# Design review: a nanobody against prefoldin subunit beta

The site on prefoldin subunit beta from Pyrobaculum neutrophilum posed a problem of mixed chemistry. Its helices, strands and short loop set hydrophobic side chains among glutamates, lysine and arginine. Burying nonpolar surface generally favors association, but stripping water from nearby charges is costly, and a binder had to reconcile the two.

Target sequence: MAQIPPSLQDLVNRFNQAQAQLQSVLLRKQQYEAELKEVEKALAEIEKLPQDAKIYKSVGNFLIPQTKDAALQELKERKELLELHAKTLTRQESMLREQIDKLRDEINKELGKLRGGAQEAAKGGS

Starting nanobody (VHH, 125 residues): EVQLVESGGGVVQPGGSLRLSCAASGFTLSTYRMYWYRQAAGIERELIASINKGGGTAYVDSVKGRFTISRDNSENTMYLQMNSLRAEDTGLYYCAKLPEILGIILAGEGAGGYWGQGTLVTVSS

The two are predicted to dock like this:
Amino acid sequence: MAQIPPSLQDLVNRFNQAQAQLQSVLLRKQQYEAELKEVEKALAEIEKLPQDAKIYKSVGNFLIPQTKDAALQELKERKELLELHAKTLTRQESMLREQIDKLRDEINKELGKLRGGAQEAAKGGS
Amino acid sequence: EVQLVESGGGVVQPGGSLRLSCAASGFTLSTYRMYWYRQAAGIERELIASINKGGGTAYVDSVKGRFTISRDNSENTMYLQMNSLRAEDTGLYYCAKLPEILGIILAGEGAGGYWGQGTLVTVSS
Repeated sequence: MAQIPPSLQDLVNRFNQAQAQLQSVLLRKQQYEAELKEVEKALAEIEKLPQDAKIYKSVGNFLIPQTKDAALQELKERKELLELHAKTLTRQESMLREQIDKLRDEINKELGKLRGGAQEAAKGGS
Repeated sequence: EVQLVESGGGVVQPGGSLRLSCAASGFTLSTYRMYWYRQAAGIERELIASINKGGGTAYVDSVKGRFTISRDNSENTMYLQMNSLRAEDTGLYYCAKLPEILGIILAGEGAGGYWGQGTLVTVSS
């Protein structure tokens, strides 16, 4: 029979929801980690420049002069923020994986009850 | 291979005009922010104008109102129209494709940018 108990349907819905949330967290984490790599690359390149290097920051259509020290400071602050976001997402990832594992175990228990009931019906019929 | 070739430089009197060209190959010019720089004798290259992917332009104060950057996407070429030229505009003019990371433009030598050979503009009587 294809009928699914309401309690099992609820567990499956919560499992699917947690998996979708995990995928969202992983995507955002990848985006922050990619930007971290770009910031680290920019820091390394700017460190090589002379102290009096002429650097520009693009703001819309405008180019704003910026010193080496100001560019480095801005990028270091951005790096720290990105690292904090990545750490937060790593914690969220761990929490979601634990939740998914618990829901999987509960689903397997409910499926075991259904299989046991189906086995009893099949024995009775044979 | 990325290549940039400037042309159109020459000798002109003060108040005169020149149009510089930057022919690009190995990439589609309209998909990048592009730059004009100039270098007077004995000083570092300085940014004078830029054009972004959407066609938005920016100029330093010393050339604003006198110079106009533009591009022709069908010719994969960028232009710099220079009017009301002054003696202080004398120098080598370069077009450039520069790395940009998080809005920061890396214009230092050895920072991974592509530059043309330069075209000489001399403003003298």

All structures and binding effects described here were computed, and however plausible, none was measured. Residues are numbered sequentially along each chain, with no antibody numbering scheme. A script chose the swaps, and each variant was built on and compared with the working design, meaning the best one up to that point. The starting nanobody could not be placed reliably on the target.

## The binder's CDR2 and CDR1

For binding to the target, T57K in CDR2 was predicted to be inconsequential. The swap replaced a small hydroxyl side chain with a long, positively charged one. The site had several glutamates, but no dependable pose emerged to suggest that the lysine reached one, and T57 stayed.

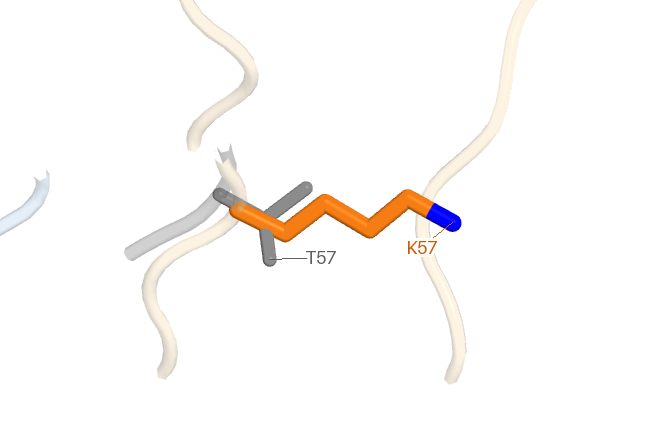
T57K is shown with the old side chain in gray and the new one in orange; target residues are blue in close-ups, but none lay near enough to draw here. Only one of the repeated predictions is pictured each time, with dashes for its possible hydrogen bonds; only those that persist from model to model count as bonds in the text.

The verdict on the R33L variant, in CDR1, was also one of little predicted effect. Leucine removed a positive charge and offered nonpolar surface instead. The binder's placement remained uncertain with either residue, and the swap was not kept.

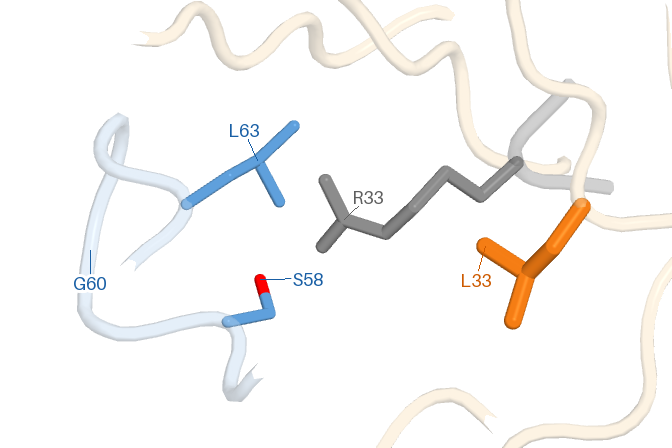
R33L is shown with target S58, G60 and L63.

## CDR3, alone and with CDR2

The I105Y variant was modelled as a worse binder than the working design. It put a larger aromatic ring, tipped with a hydroxyl, in place of a branched aliphatic side chain in CDR3. Without a trustworthy pose, contacts could not explain the decline.

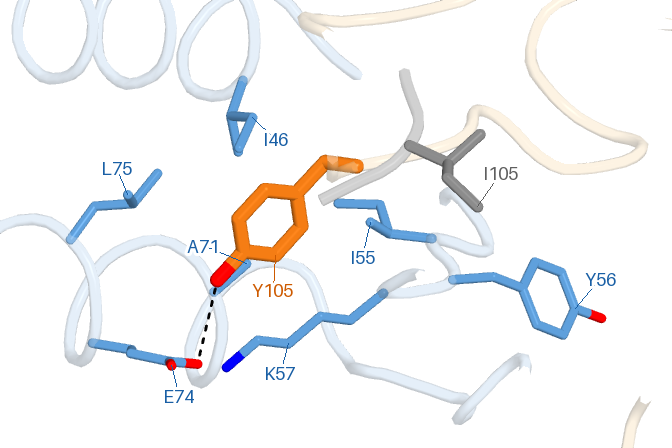
I105Y is shown among target residues including I46, I55, Y56, A71 and L75.

The I101S variant's predicted grip on the target was looser than before. Serine made this CDR3 position both smaller and polar. The loss of hydrophobic surface may have mattered, although neither version docked clearly enough to show where.

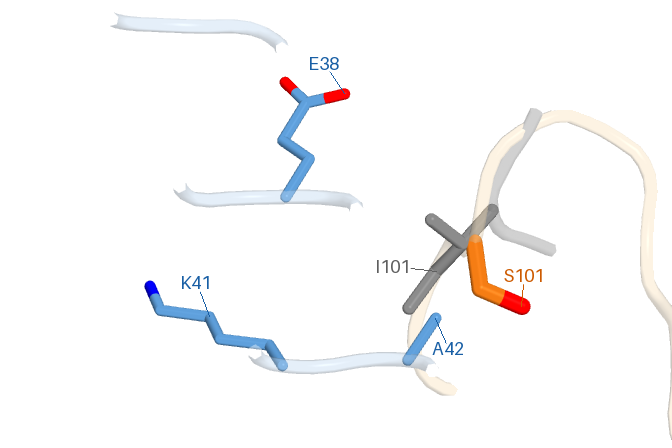
I101S is shown with target E38, K41 and A42.

Together, N52S in CDR2 and E100R and G103I in CDR3 seemed to hurt predicted binding. They shortened a polar side chain, reversed a charge and put a branched residue where glycine had allowed a flexible backbone. The pose stayed unresolved, and no single swap could be blamed.

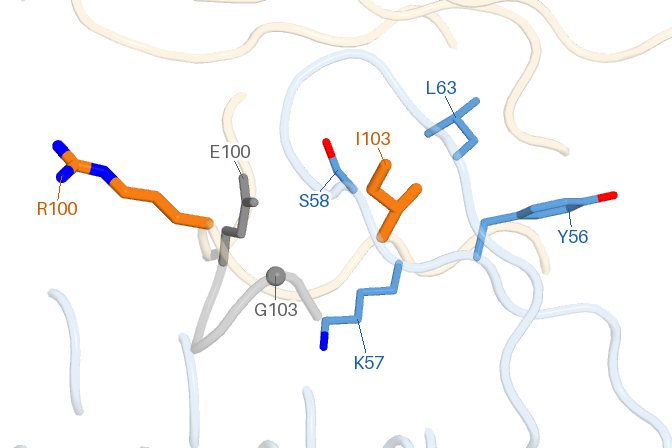
G103I and E100R are shown with target Y56, K57, S58 and L63, with the old binder laid onto the new pose.

With L98D, the binder was expected to bind the target less readily. Aspartate introduced a negative charge at a nonpolar position near the start of CDR3. That might have disturbed the loop itself, but there were no reliable contacts against which to check the idea.

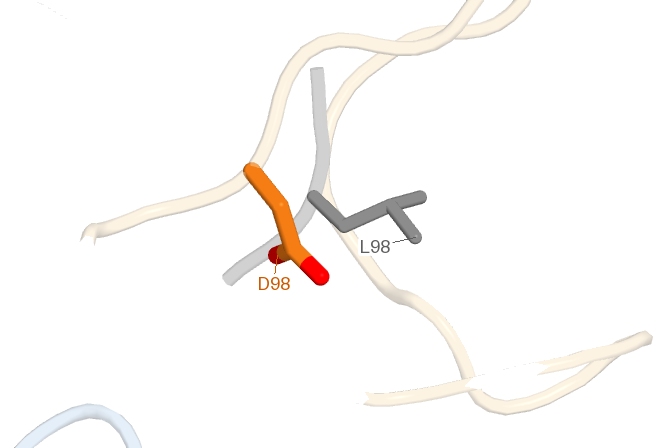
L98D is shown with the old binder laid onto the new pose and no target residue close enough to draw.

For binding to the target, the combination of E100D, G103D and L106F was computed to be harmful. Within CDR3, it shortened one acidic side chain, added another and exchanged a leucine for an aromatic ring. Extra negative charge could have been unwelcome near a glutamate-rich site, but the placement was uncertain and the swaps were not separated.

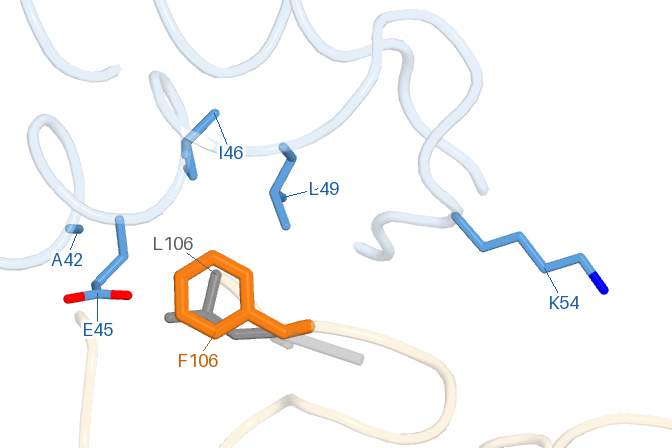
L106F is shown with target A42, E45, I46, L49 and K54.

The computed verdict on G103L alone was detrimental. Although it gave no settled pose either, this variant isolated the CDR3 glycine. The result suggested that the position needed either very little bulk or the backbone freedom that glycine provides.

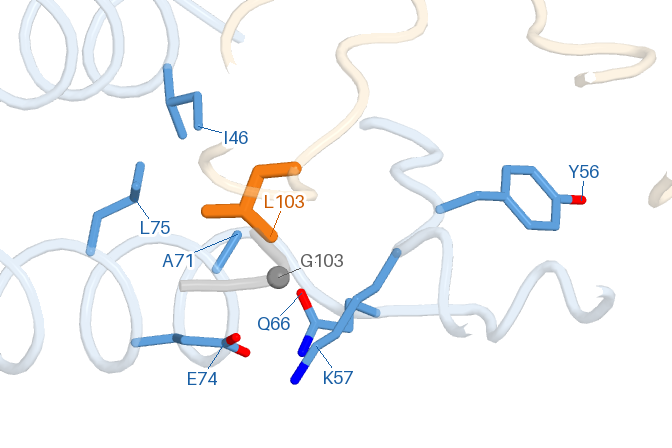
G103L is shown near target I46, Y56, K57, A71 and L75, with the old binder laid onto the new pose.

The variant combining G56Y in CDR2 with G103L and I105T in CDR3 was a worse predicted binder than the working design. Two glycines gained large side chains and an isoleucine became smaller and more polar, still without a credible pose. G103L had already been unfavorable alone, so the result said little about its companions. The starting sequence remained the working design.

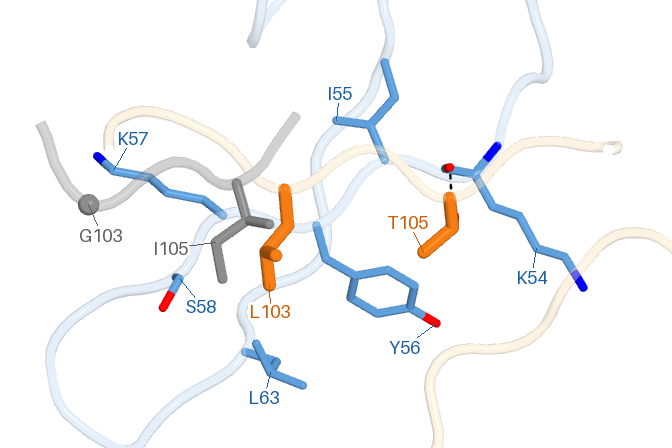
G103L and I105T are shown near target I55, Y56, K57, S58 and L63, with the old binder laid onto the new pose.

## The target's strands and loop

The A58Y variant's predicted grip on the target was far tighter than before. With tyrosine in place of a methyl side chain in CDR2, the binder took up a defined pose, and the new ring lay against target F62 and L63. An aromatic ring can cover nonpolar surface that alanine cannot reach, which probably helped anchor the nanobody on the strands. This variant became the working design.

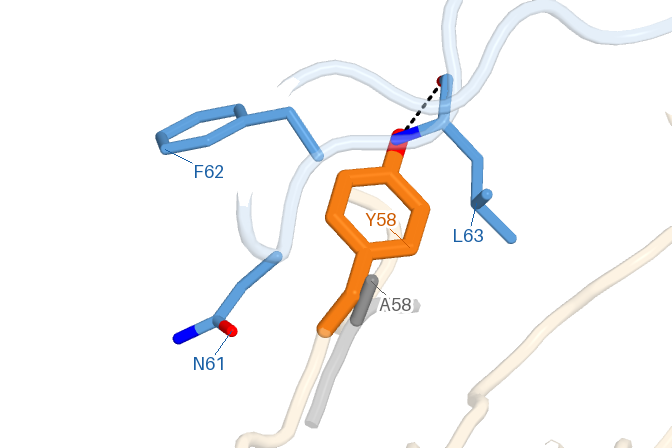
A58Y is shown with target N61, F62 and L63.

The N52S swap in CDR2 seemed to do almost nothing to predicted binding. Binder N52 had formed a hydrogen bond with N61 in the target's loop, whereas the shorter serine only grazed that residue. The bond apparently contributed little overall, perhaps because water could satisfy the same groups. N52 was retained.

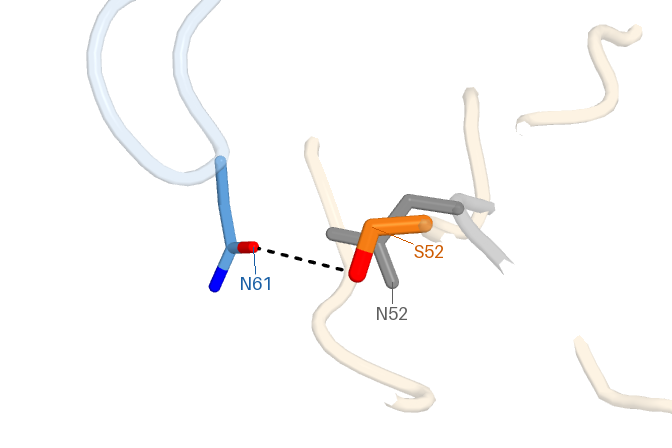
N52S is shown with target N61.

With G103V in CDR3, the binder was expected to bind far less readily. G103 had made a backbone-to-backbone hydrogen bond with target S58, and with valine the complex no longer had a reliable pose. Such pairing draws two main chains close, so a side chain may have crowded the strand or forced the loop into another shape. That reading fitted the earlier variants carrying isoleucine, aspartate or leucine here, all of which had fared worse.

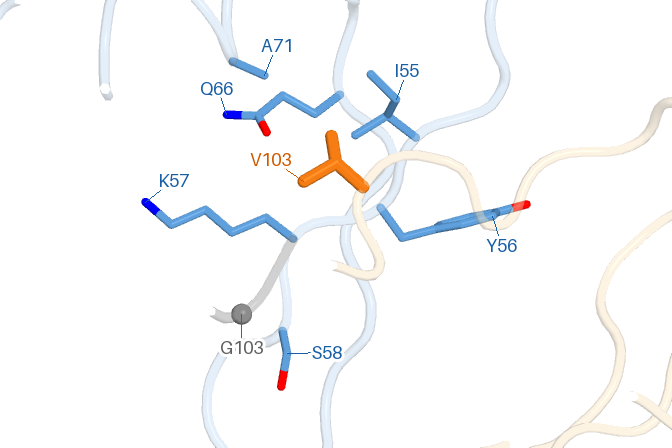
G103V is shown near target I55, Y56, K57 and S58, with the variant laid onto the earlier design's pose.

For binding to the target, the CDR2 swaps K53R, G54N and G56H were together predicted to be beneficial. Binder G56 had scarcely reached target N61, while histidine both rested against it and formed a hydrogen bond with it. Binder positions 53 and 54 made no consistent target contact before or after.

The pose also shifted. Binder I101, L102 and I104 gained packing against target V39, L75 and A71, respectively. In exchange, binder Y35 and L47 left target L63, and binder E44 lost its salt bridge to target K54. The gain could have come from the histidine, from closer contact between CDR3 and the helices, or from both, so no swap earned sole credit. All three entered the working design.

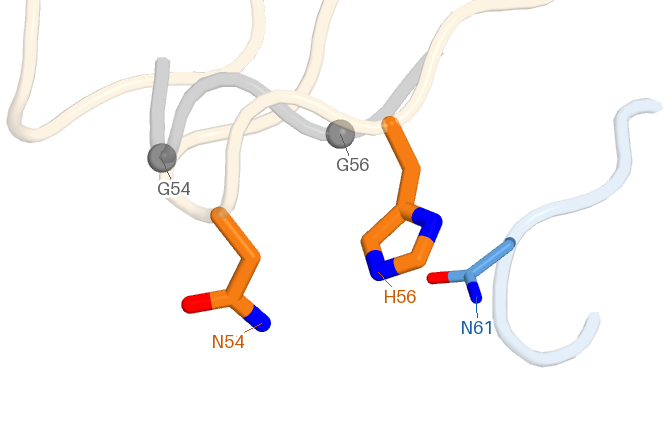
G56H and G54N are shown with target N61.

## The helical face

The verdict on L102Q in CDR3 was detrimental to predicted binding. Leucine had lain against target L75 and R78. Glutamine kept the L75 contact, left R78 and touched target E35 and V39, forming a hydrogen bond with E35, while binder I101 lost its contact with V39. The new bond apparently did not repay the cost of placing an amide beside nonpolar residues and disturbing the neighboring packing. L102 stayed.

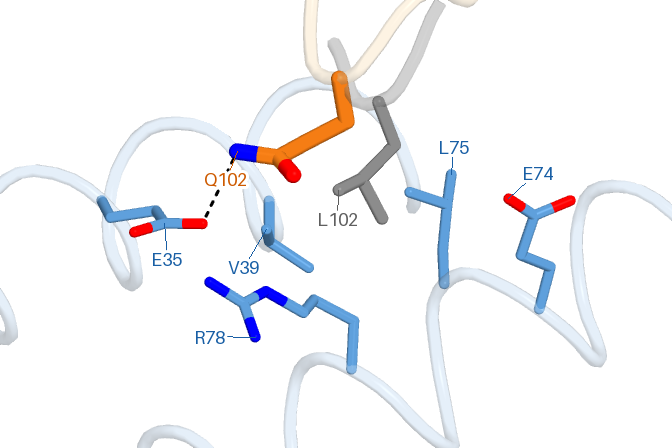
L102Q is shown with target E35, V39, E74, L75 and R78.

The I101V variant, also in CDR3, was modelled as a better binder than the working design. Valine preserved isoleucine's contacts with target E38, V39 and A42 and added L75, despite being one carbon smaller. Elsewhere, binder R33 gained a hydrogen bond to target S58 as binder E100 lost one.

The shorter side chain may have let the loop sit more snugly against the helices. Given the earlier decline with serine, a smaller residue seemed useful here only if it stayed hydrophobic. V101 was carried forward.

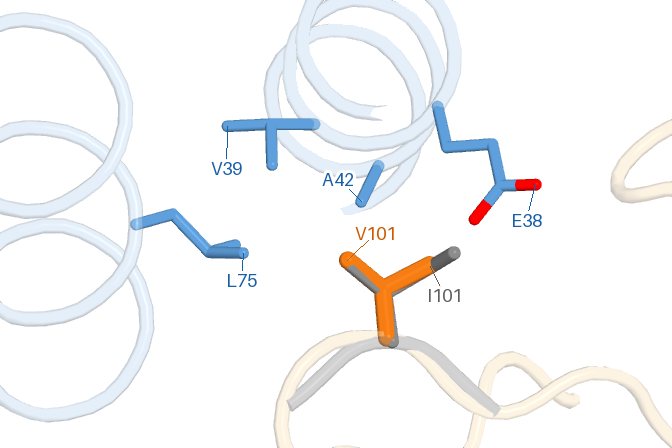
I101V is shown with target E38, V39, A42 and L75.

## Across the loop, strands and helices

With N54G and H56G in CDR2 and V101I in CDR3, the predicted grip on the target was far looser than before. All three swaps restored starting residues. In the working design, binder N54 had by now formed a hydrogen bond with target N61, while H56 bonded to the N61 backbone and lay against N61 and F62. The glycines left only a glancing contact with N61, from position 56.

Isoleucine at binder position 101 kept target E38 and A42 but lost V39 and L75, and binder L102 came away from target E74 and L75. Binder Y58 traded target Y56 for F62, while binder Y35 and L47 regained target L63. These gains apparently could not offset the weaker hold on both loop and helices. The result agreed with the earlier preference for valine but did not separate the two CDR2 swaps, and the working design was unchanged.

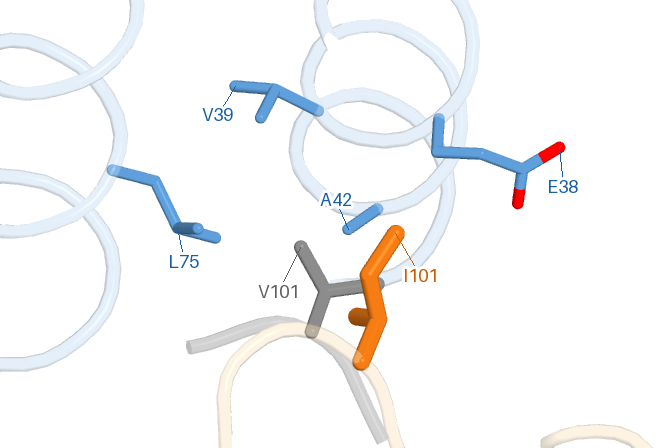
V101I is shown with target E38, V39, A42 and L75.

The R33S swap in CDR1 seemed to leave predicted binding unchanged. Arginine had formed a hydrogen bond with target S58 and leaned on L63, whereas serine made no lasting target contact. Along with the neutral leucine swap in the starting design, this suggested that the position carried little of the load, even when it touched the target. R33 stayed.

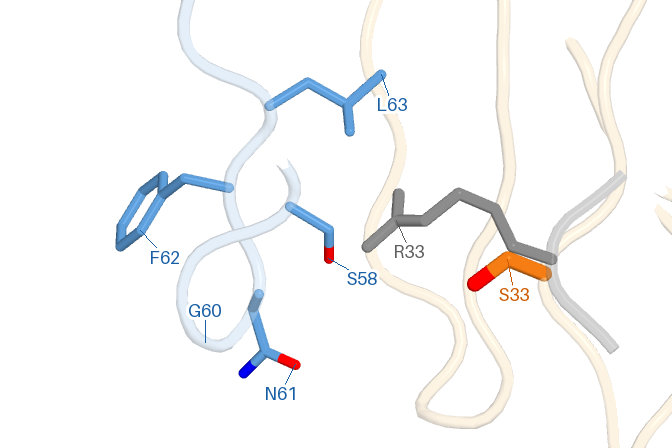
R33S is shown with target S58, G60, N61, F62 and L63.

With L102Y in CDR3, the binder was expected to bind about as readily as before. Leucine had contacted target E74, L75 and R78. Tyrosine kept R78, reached target V39 and formed a hydrogen bond with target E35, while binder V101 lost target L75. Glutamine had also bonded to E35 yet fared worse, so tyrosine's large nonpolar ring was the likelier reason it was tolerated. The swap was not adopted.

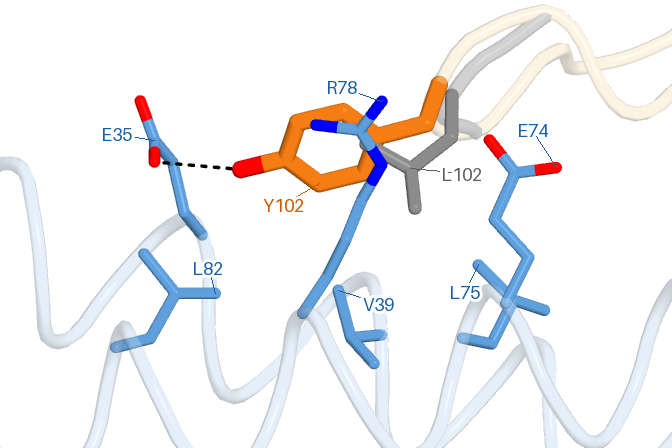
L102Y is shown with target E35, V39, E74, L75, R78 and L82.

## The whole interface

The best design overall was the one reached with I101V, carrying K53R, G54N, G56H, A58Y and I101V. It was predicted to bind far better than the starting nanobody, although confidence in its modelled interface was only moderate.

Final sequence: EVQLVESGGGVVQPGGSLRLSCAASGFTLSTYRMYWYRQAAGIERELIASINRNGHTYYVDSVKGRFTISRDNSENTMYLQMNSLRAEDTGLYYCAKLPEVLGIILAGEGAGGYWGQGTLVTVSS

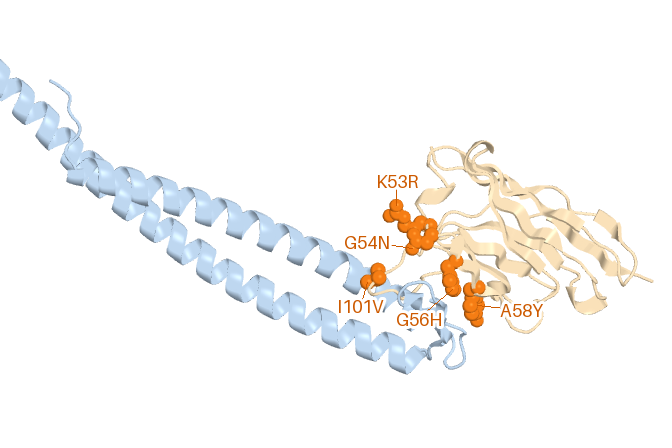
The final complex is shown with the target in pale blue, the binder in pale orange and the side chains that differ from the start as orange spheres.

## What this target wanted from a binder

Along the strands, the predictions favored an aromatic anchor and backbone pairing. Tyrosine at binder position 58 gave the clearest gain from a single swap and finally rested on target Y56 and L63. Binder G103 and I105 made main-chain hydrogen bonds with target S58 and Y56, respectively, and the I105 side chain also lay against Y56 and L63. At the target's loop, the models favored CDR2 side chains able to form hydrogen bonds with N61, as binder N54 and H56 did, though the evidence for those two came only from combined swaps.

On the helices, the predictions favored nonpolar side chains of suitable size. Valine suited binder position 101, against target V39, A42 and L75, and leucine or tyrosine served about equally at 102. Binder I104, L106 and A111 extended the contact to target A71, I46 and E45, respectively, but none was varied alone. Binder positions 33 and 52 tolerated serine despite losing their hydrogen bonds.

The predictions argued most firmly against replacing binder G103. They also disfavored serine at 101, glutamine at 102 and, in the starting design, aspartate at 98 and tyrosine at 105. Overall, they favored keeping the backbone pairing unobstructed and the nonpolar packing close, and gave no reward for trading that packing for a hydrogen bond to target E35.